A Minibinder for a Sutterella Transcriptional Regulator

The starting design is a helical, 68-residue minibinder set against a transcriptional regulator from Sutterella, possibly a single domain of that protein. Nothing here has been assayed: the structures and all effects on binding are a model's predictions.

Target sequence: MERATFKAVCEFFGSQKKTASALGVTPGAVNHVARGRKKLPLWWCLSIERLTGGAFSREALRPDVPWSAFDRQSVHEKPSWRPDARR

Starting binder: SAAQEMGKYVGDDQLETLPTATPQNILDFLLLVERLAKAPGISSRVRRKFQRIFRKIKAIYDARKAQQ

Predicted complex (target, then binder):
């Protein structure tokens, strides 16, 4: 399941080489994951979700990971400004 | 807790491919680990692991930003 989903990600980007460029990793690293030699790293899931506009969510890519441990940053993000600088 | 369980998934192996990632890709992971390190109800051992991994990611992020 994970392997098939990641292969679909590579098709989305056009190739393993293009996927590697998008993530900023080597084509060899992408190939190892596509072949099932290494598990899909967690940070790749975050990046793929963002770069594909949600076409491949982190839950779809790694369903074994308890992503519910935290909310997505964009939904739960607090404003960077705070009016508490005054008394 | 789910945050405690994440200790099984967040480890040094997650850093193998990270040093060449784009700053935004590194930042996404950095912020995630930061939240885990601050989570309530996790053991001291797991919290120290998250803090150690956070420091390693931060060093990677800083190095990548300095190259831009």
């Amino acid at each position: 399941m994970e392997r098939a989903t990641f292969k679909a990600v590579c098709e989305f980007f056009g190739s393993q080489k293009k996927t590697a460029s998008a993530l900023g990793v080597t084509p060899g690293a992408v190939n190892h994951v596509a072949r099932g030699r290494k598990k899909l790293p967690l940070w790749w899931c975050l990046s793929i979700e963002r770069l594909t506009g949600g076409a491949f969510s982190r839950e779809a890519l790694r369903p074994d990971v308890p992503w519910s441990a935290f909310d997505r940053q964009s939904v739960h993000e607090k404003p960077s400004w705070r009016p508490d600088a005054r008394r | 807790s789910a945050a405690q369980e994440m200790g099984k998934y967040v480890g040094d192996d997650q850093l193998e491919t990270l040093p060449t990632a784009t700053p935004q890709n590194i930042l996404d992971f950095l912020l995630l680990v930061e939240r885990l390190a601050k989570a309530p109800g996790i053991s001291s051992r797991v919290r120290r692991k998250f803090q150690r991994i956070f420091r390693k990611i931060k060093a990677i992020y800083d190095a990548r930003k300095a190259q831009q």

The binder's first helix lays Met6 and Tyr9 against target Val65 and Pro66. On its second helix, Gln14 hydrogen-bonds to the backbone of target Leu42, and Glu16 pairs with target Lys38. A binder loop including Thr17, Leu18 and Ala21 meets target Trp43, Trp44 and Gly24. The third helix brings Phe29 to target Trp43, Asp28 to target Arg50, and Leu32 to target Leu46 and Phe70. Every mutation is made in the binder, on the current lead, meaning the best design so far.

1. Is my colleague right that p.Glu16Lys binds more poorly than the starting design? Result: No, predicted binding is comparable. The salt bridge to target Lys38 gives way to two neighbouring positive charges, while binder Leu32 gains contact with target Trp67. The bridge therefore seems dispensable. The starting design remains the current lead.

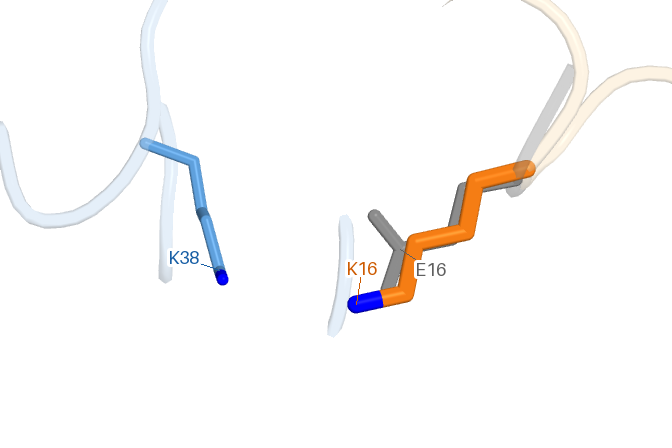
The p.Glu16Lys site beside target Lys38, with the old side chain in gray, the new one in orange and target residues in blue. In every panel, a dashed line is a polar contact in that particular model; the discussion ignores those that don't recur across predictions.

2. Does the p.Asp28Phe + p.Leu36Val mutant enhance binding? Result: No, modelled binding is about the same. On the binder's third helix, Phe28 trades the salt bridge with target Arg50 for packing against Arg50 and Val75. Binder Val36 still meets target Phe70, and binder Arg35 gains a salt bridge to target Asp71. Gains may offset losses, and neither mutation is kept.

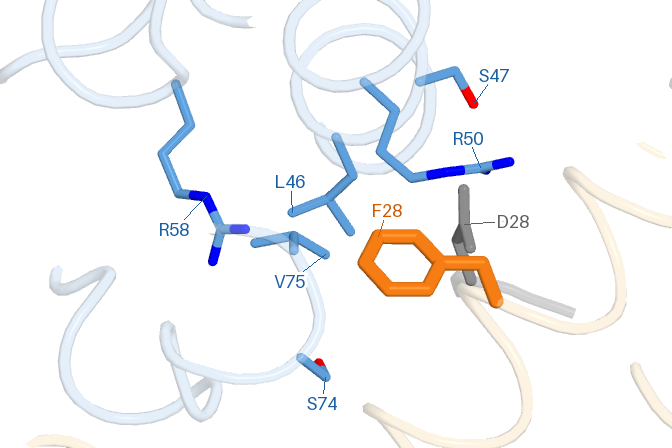
The p.Asp28Phe site with target Leu46, Arg50 and Val75.

3. Could you advise me whether p.Leu18Ile weakens or strengthens the binder's grip? Result: It weakens the predicted grip and is dropped. Both side chains reach from the binder's loop to target Trp43, so the contacts alone do not explain the loss. Isoleucine branches nearer the backbone and may fit the ring less comfortably.

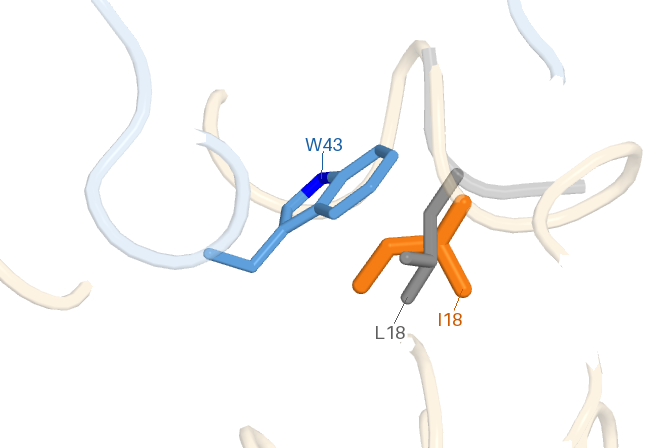
The p.Leu18Ile site with target Trp43.

4. Is it true, as my colleague thinks, that p.Leu18Arg binds more poorly than the current lead? Result: Yes, that is the prediction. Arginine leaves target Trp43 and only grazes target Val25, while binder Thr17 loses its hydrogen bond and packing with target Trp44. A long, charged side chain appears a poor substitute for leucine against this aromatic surface. Leucine stays.

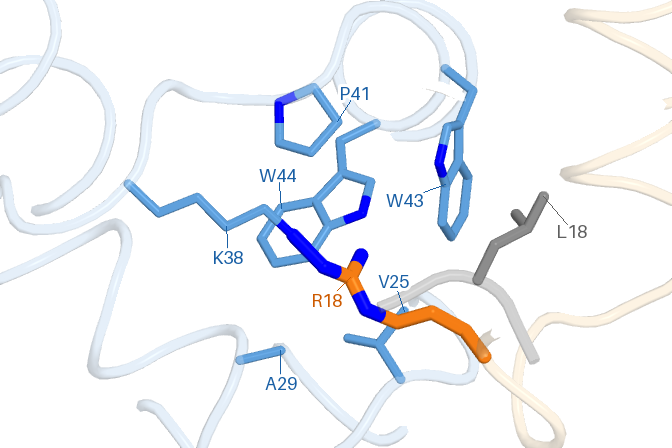
The p.Leu18Arg site with target Val25, Trp43 and Trp44.

5. Does p.Leu18Gln enhance binding to the target? Result: No, it reduces computed binding and is set aside. Glutamine gives up target Trp43 for a faint contact with target Gly24, and binder Thr17 again parts from target Trp44. Together, the substitutions at this position suggest that both leucine's shape and its nonpolar character matter.

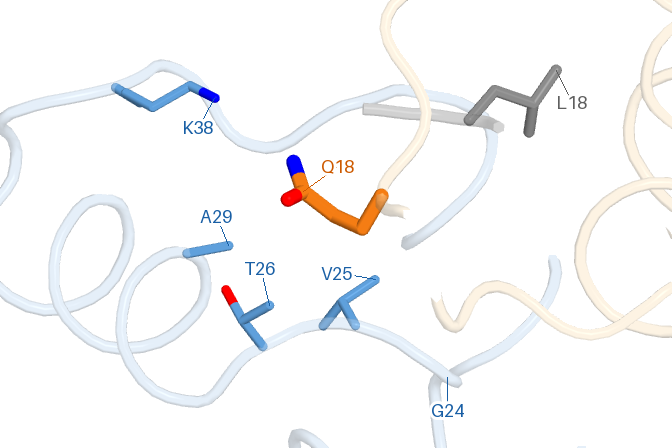
The p.Leu18Gln site with target Gly24 and Val25, the old binder overlaid on the new pose.

6. Would p.Ala21Leu loosen or tighten the binder's hold? Result: It loosens the modelled hold greatly and is rejected. Leucine still rests on target Trp43, but the backbone-to-backbone hydrogen bond with target Gly24 disappears, as do binder Thr17's contacts with target Trp44. The extra bulk probably keeps the loop from seating closely.

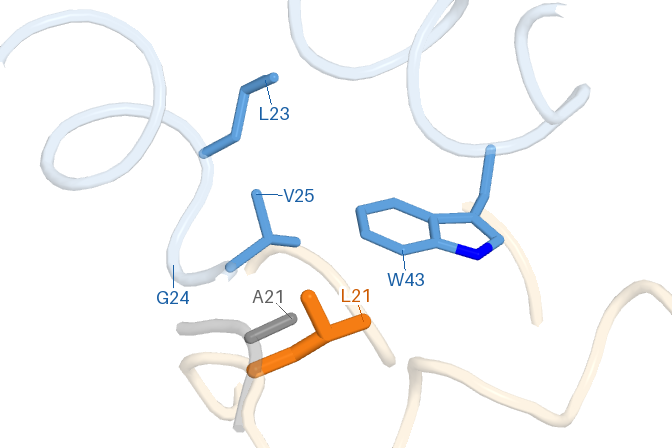
The p.Ala21Leu site with target Leu23, Gly24, Val25 and Trp43.

7. My colleague thinks p.Ala2Pro + p.Gln24Glu binds more poorly than the current lead; do you agree? Result: No, it is predicted to bind more strongly and becomes the current lead. Binder Pro2 meets target Ala69 as alanine did. On the third helix, Glu24 only brushes target Arg50, where glutamine packed, and binder Asp28 gains a hydrogen bond to target Ser47. Proline often suits the start of a helix, and glutamate may benefit from the nearby positive charge, but neither mutation can be credited alone.

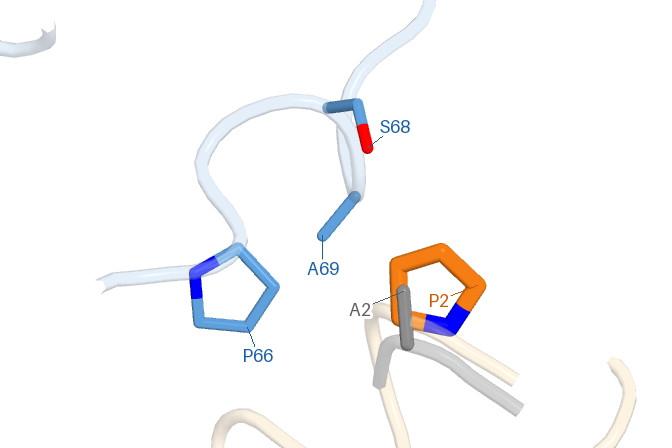
The p.Ala2Pro site with target Pro66, Ser68 and Ala69.

8. Does the p.Asn25Gly mutant improve binding? Result: Yes, predicted binding improves, and the mutation joins the current lead. Asparagine on the third helix hydrogen-bonds to target Ser47, Arg50 and the backbone of Ala22 and Leu23, and lies against target Trp43. Glycine keeps only glancing contacts, and binder Asp28 loses its bond to target Ser47. These losses do not explain the gain; perhaps removing the side chain relieves crowding or the cost of burying a polar group.

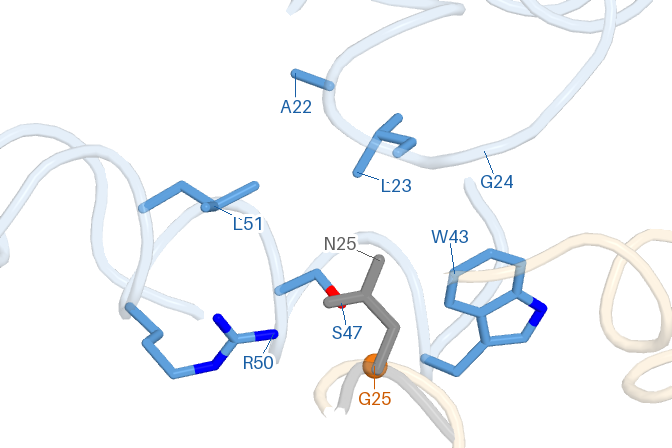
The p.Asn25Gly site with target Ala22, Leu23, Trp43, Ser47 and Arg50.

9. Could you tell me whether p.Thr17Ser + p.Asp62Thr weakens or strengthens the grip? Result: It weakens the computed grip, so neither is kept. Binder Thr17 hydrogen-bonds to target Trp43 and Trp44 and packs against the latter, whereas serine only skims the surface. Position 62, on the binder's fourth helix, has no lasting contact before or after. The loop mutation is the likelier cause, though it is not tested alone.

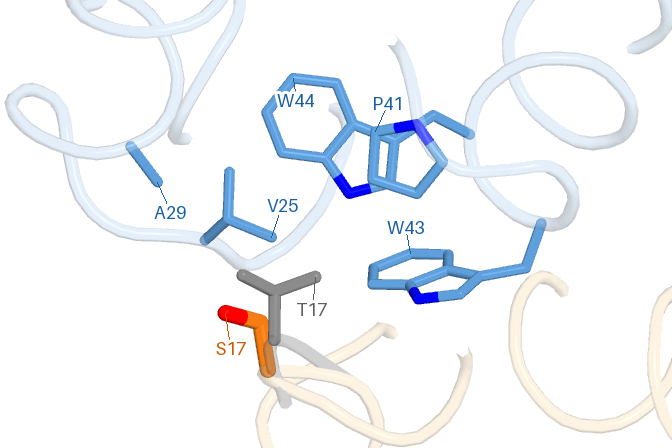
The p.Thr17Ser site with target Val25, Trp43 and Trp44.

10. Is my colleague correct that p.Phe29Val binds less well than the current lead? Result: Yes, predicted binding is far weaker, and phenylalanine stays. Valine still reaches target Trp43 from the third helix, but binder Gln14 loses target Leu42 and binder Glu16 loses target Lys38. The smaller side chain seems to let the interface shift, and new contacts elsewhere do not make up for it.

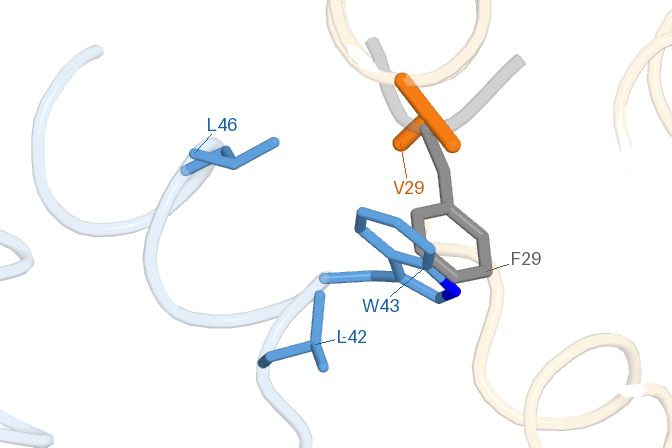
The p.Phe29Val site with target Leu42, Trp43 and Leu46.

11. Does p.Glu16His + p.Asp62Phe enhance binding? Result: No, it reduces modelled binding and is discarded. Binder His16 loses the salt bridge to target Lys38, binder Phe62 picks up target Pro83, and binder Thr17 stops packing against target Trp44. Since lysine at position 16 is tolerated in the starting design, the missing bridge alone is an unconvincing explanation.

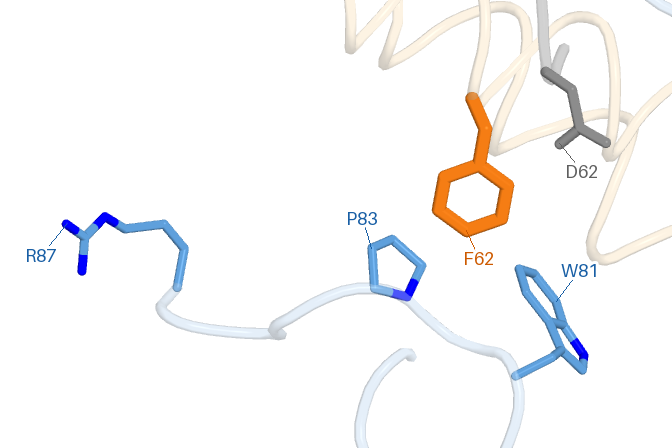
The p.Asp62Phe site with target Trp81, Pro83 and Arg87.

12. Does p.Leu32Phe weaken or strengthen the binder's hold? Result: It strengthens the predicted hold and is carried forward in the current lead. From the third helix, leucine touches target Leu46 and Phe70; phenylalanine keeps Leu46 and exchanges Phe70 for Trp67 and Asp71. Binder Asp28 also gains packing against target Arg50. The larger ring plausibly fills this mostly hydrophobic patch better.

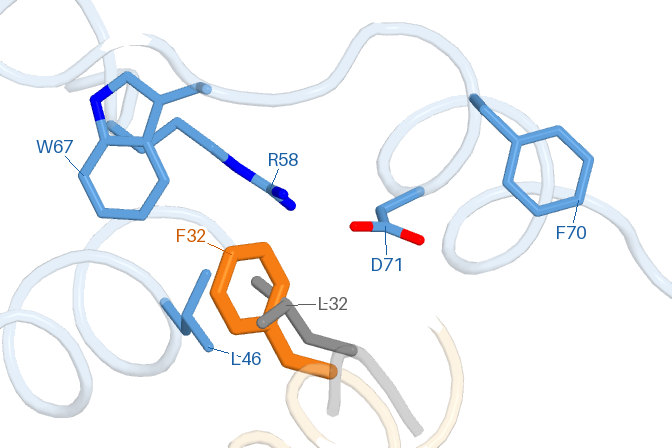
The p.Leu32Phe site with target Leu46, Trp67, Phe70 and Asp71.

13. Is it true, as my colleague suspects, that p.Thr22Ile + p.Asp28Pro binds more poorly than the current lead? Result: Yes, far more poorly in the model, and both are dropped. Binder Ile22 loses threonine's light contact with the target, and binder Pro28 cannot form the salt bridge to target Arg50. The loop also loses hydrogen bonds to target Trp44 and Gly24. An earlier mutant gives up the same bridge with little effect, so distortion of the helix by proline is a plausible cause, although isoleucine may contribute.

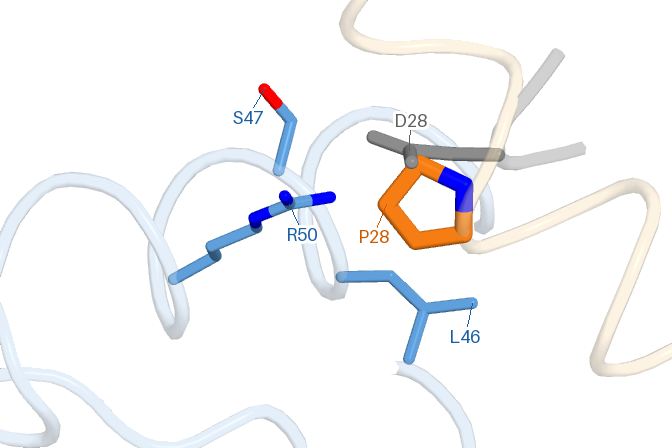
The p.Asp28Pro site with target Leu46, Ser47 and Arg50.

14. Does the p.Met6Leu mutant bind the target better? Result: No, computed binding is essentially unaltered, and methionine stays. Leucine on the first helix keeps contact with target Pro66 and swaps target Val65 for Trp67. Either hydrophobic side chain seems able to cover this patch.

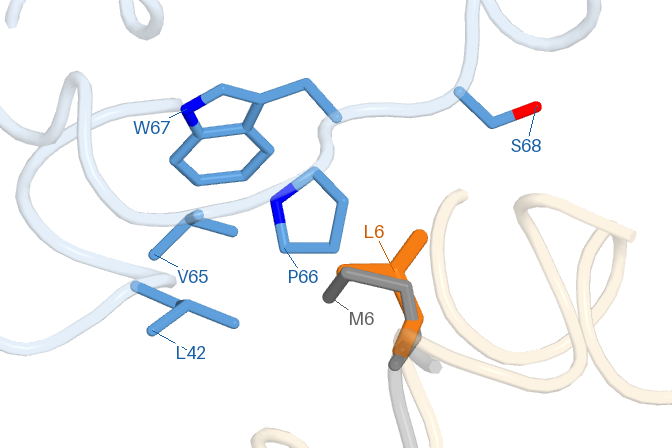
The p.Met6Leu site with target Val65, Pro66 and Trp67.

15. Could you advise whether p.Glu24Leu loosens or tightens the grip? Result: Neither; the expected grip is about the same, and glutamate stays. Leucine lies against target Arg50, which glutamate merely brushes. The added packing brings no clear benefit, and a negative charge at this binder position appears unnecessary.

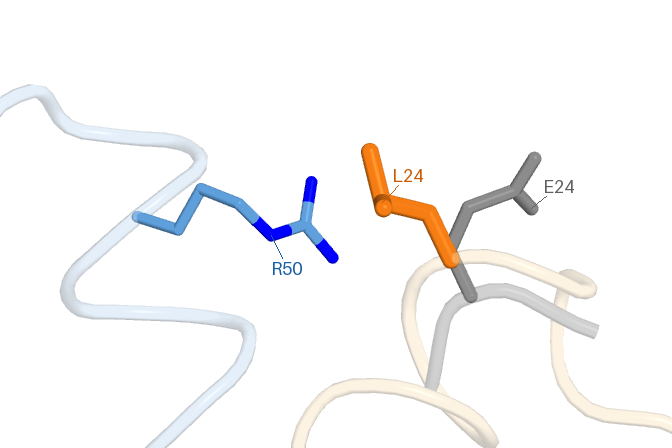
The p.Glu24Leu site with target Arg50.

16. My colleague believes p.Ala21Thr binds more poorly than the current lead; is that so? Result: Yes, predicted binding falls steeply, and alanine stays. Threonine hydrogen-bonds to the backbone of target Gly24, but alanine's backbone-to-backbone bond and its packing against target Trp43 are gone. Binder Thr17 also loses its bond to target Trp44, and binder Glu16 its salt bridge. As with leucine here, a larger side chain seems to displace the loop.

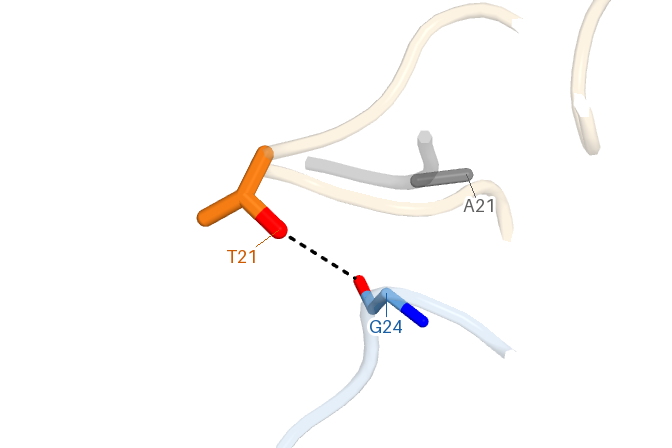
The p.Ala21Thr site with target Gly24, the old binder overlaid on the new pose.

17. Does p.Leu27Lys enhance binding? Result: No, modelled binding is much the same, so it is not adopted. Neither side chain makes a persistent target contact from this third-helix position, which probably explains why a charge is tolerated.

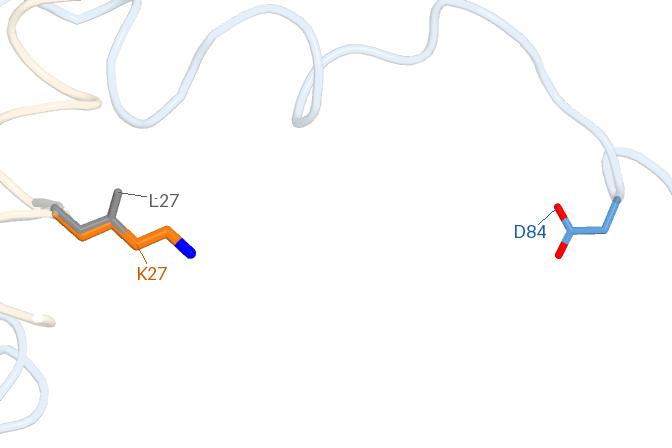
The p.Leu27Lys site with target Asp84.

18. Would you say p.Leu18Gln + p.Phe32Met weakens or strengthens the grip? Result: It weakens the predicted grip greatly, and neither is kept. Binder Gln18 again leaves target Trp43, which also loses its hydrogen bond from binder Thr17 and its packing with binder Ala21. Binder Met32 keeps target Trp67 but trades Leu46 and Asp71 for Phe70. Glutamine is already unfavorable alone in the starting design; losing the ring may add to the cost, but its share is not isolated.

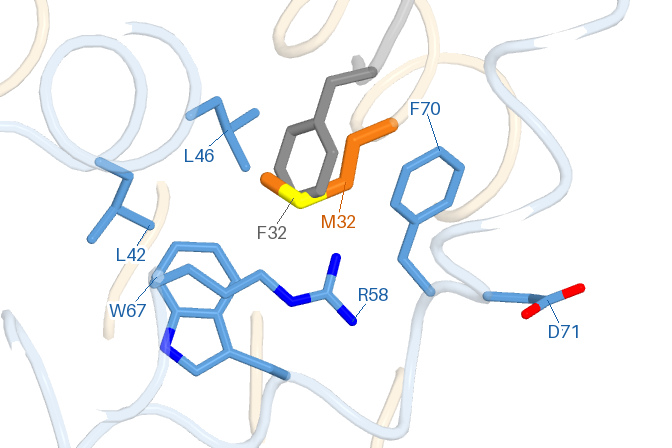
The p.Phe32Met site with target Leu46, Trp67, Phe70 and Asp71.

The best design overall is mutant 12, carrying p.Ala2Pro + p.Gln24Glu + p.Asn25Gly + p.Leu32Phe. It is predicted to bind far better than the starting design, and its interface is modelled with confidence.

Final binder: SPAQEMGKYVGDDQLETLPTATPEGILDFLLFVERLAKAPGISSRVRRKFQRIFRKIKAIYDARKAQQ

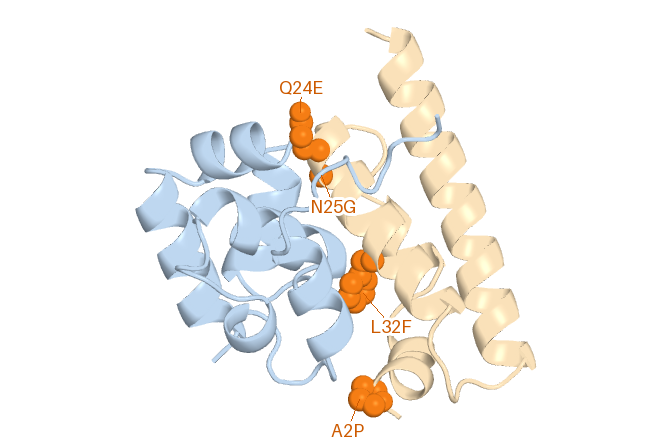
The whole final complex, with the target in pale blue, the binder in pale orange and the side chains that differ from the start as orange spheres.

What does this target want from a binder? The predictions favor a close fit around target Trp43, supplied by leucine at binder position 18, a small alanine at 21 and an aromatic ring at 29. They also appear to favor threonine at 17, which hydrogen-bonds to target Trp43 and Trp44. On the binder's third helix, they prefer glycine to asparagine at 25, and phenylalanine to leucine at 32, where the ring meets target Leu46 and Trp67. Binder Tyr9, Gln14 and Thr20 add hydrogen bonds to the target backbone, though no mutant tests them.

Binder positions 6, 24 and 27 look more forgiving, and the salt bridges from Glu16 and Asp28 can each be lost in some mutants without a clear penalty. The predictions disfavor extra bulk at 21, a polar or differently branched side chain at 18, a small one at 29 and, probably, proline within the helix at 28.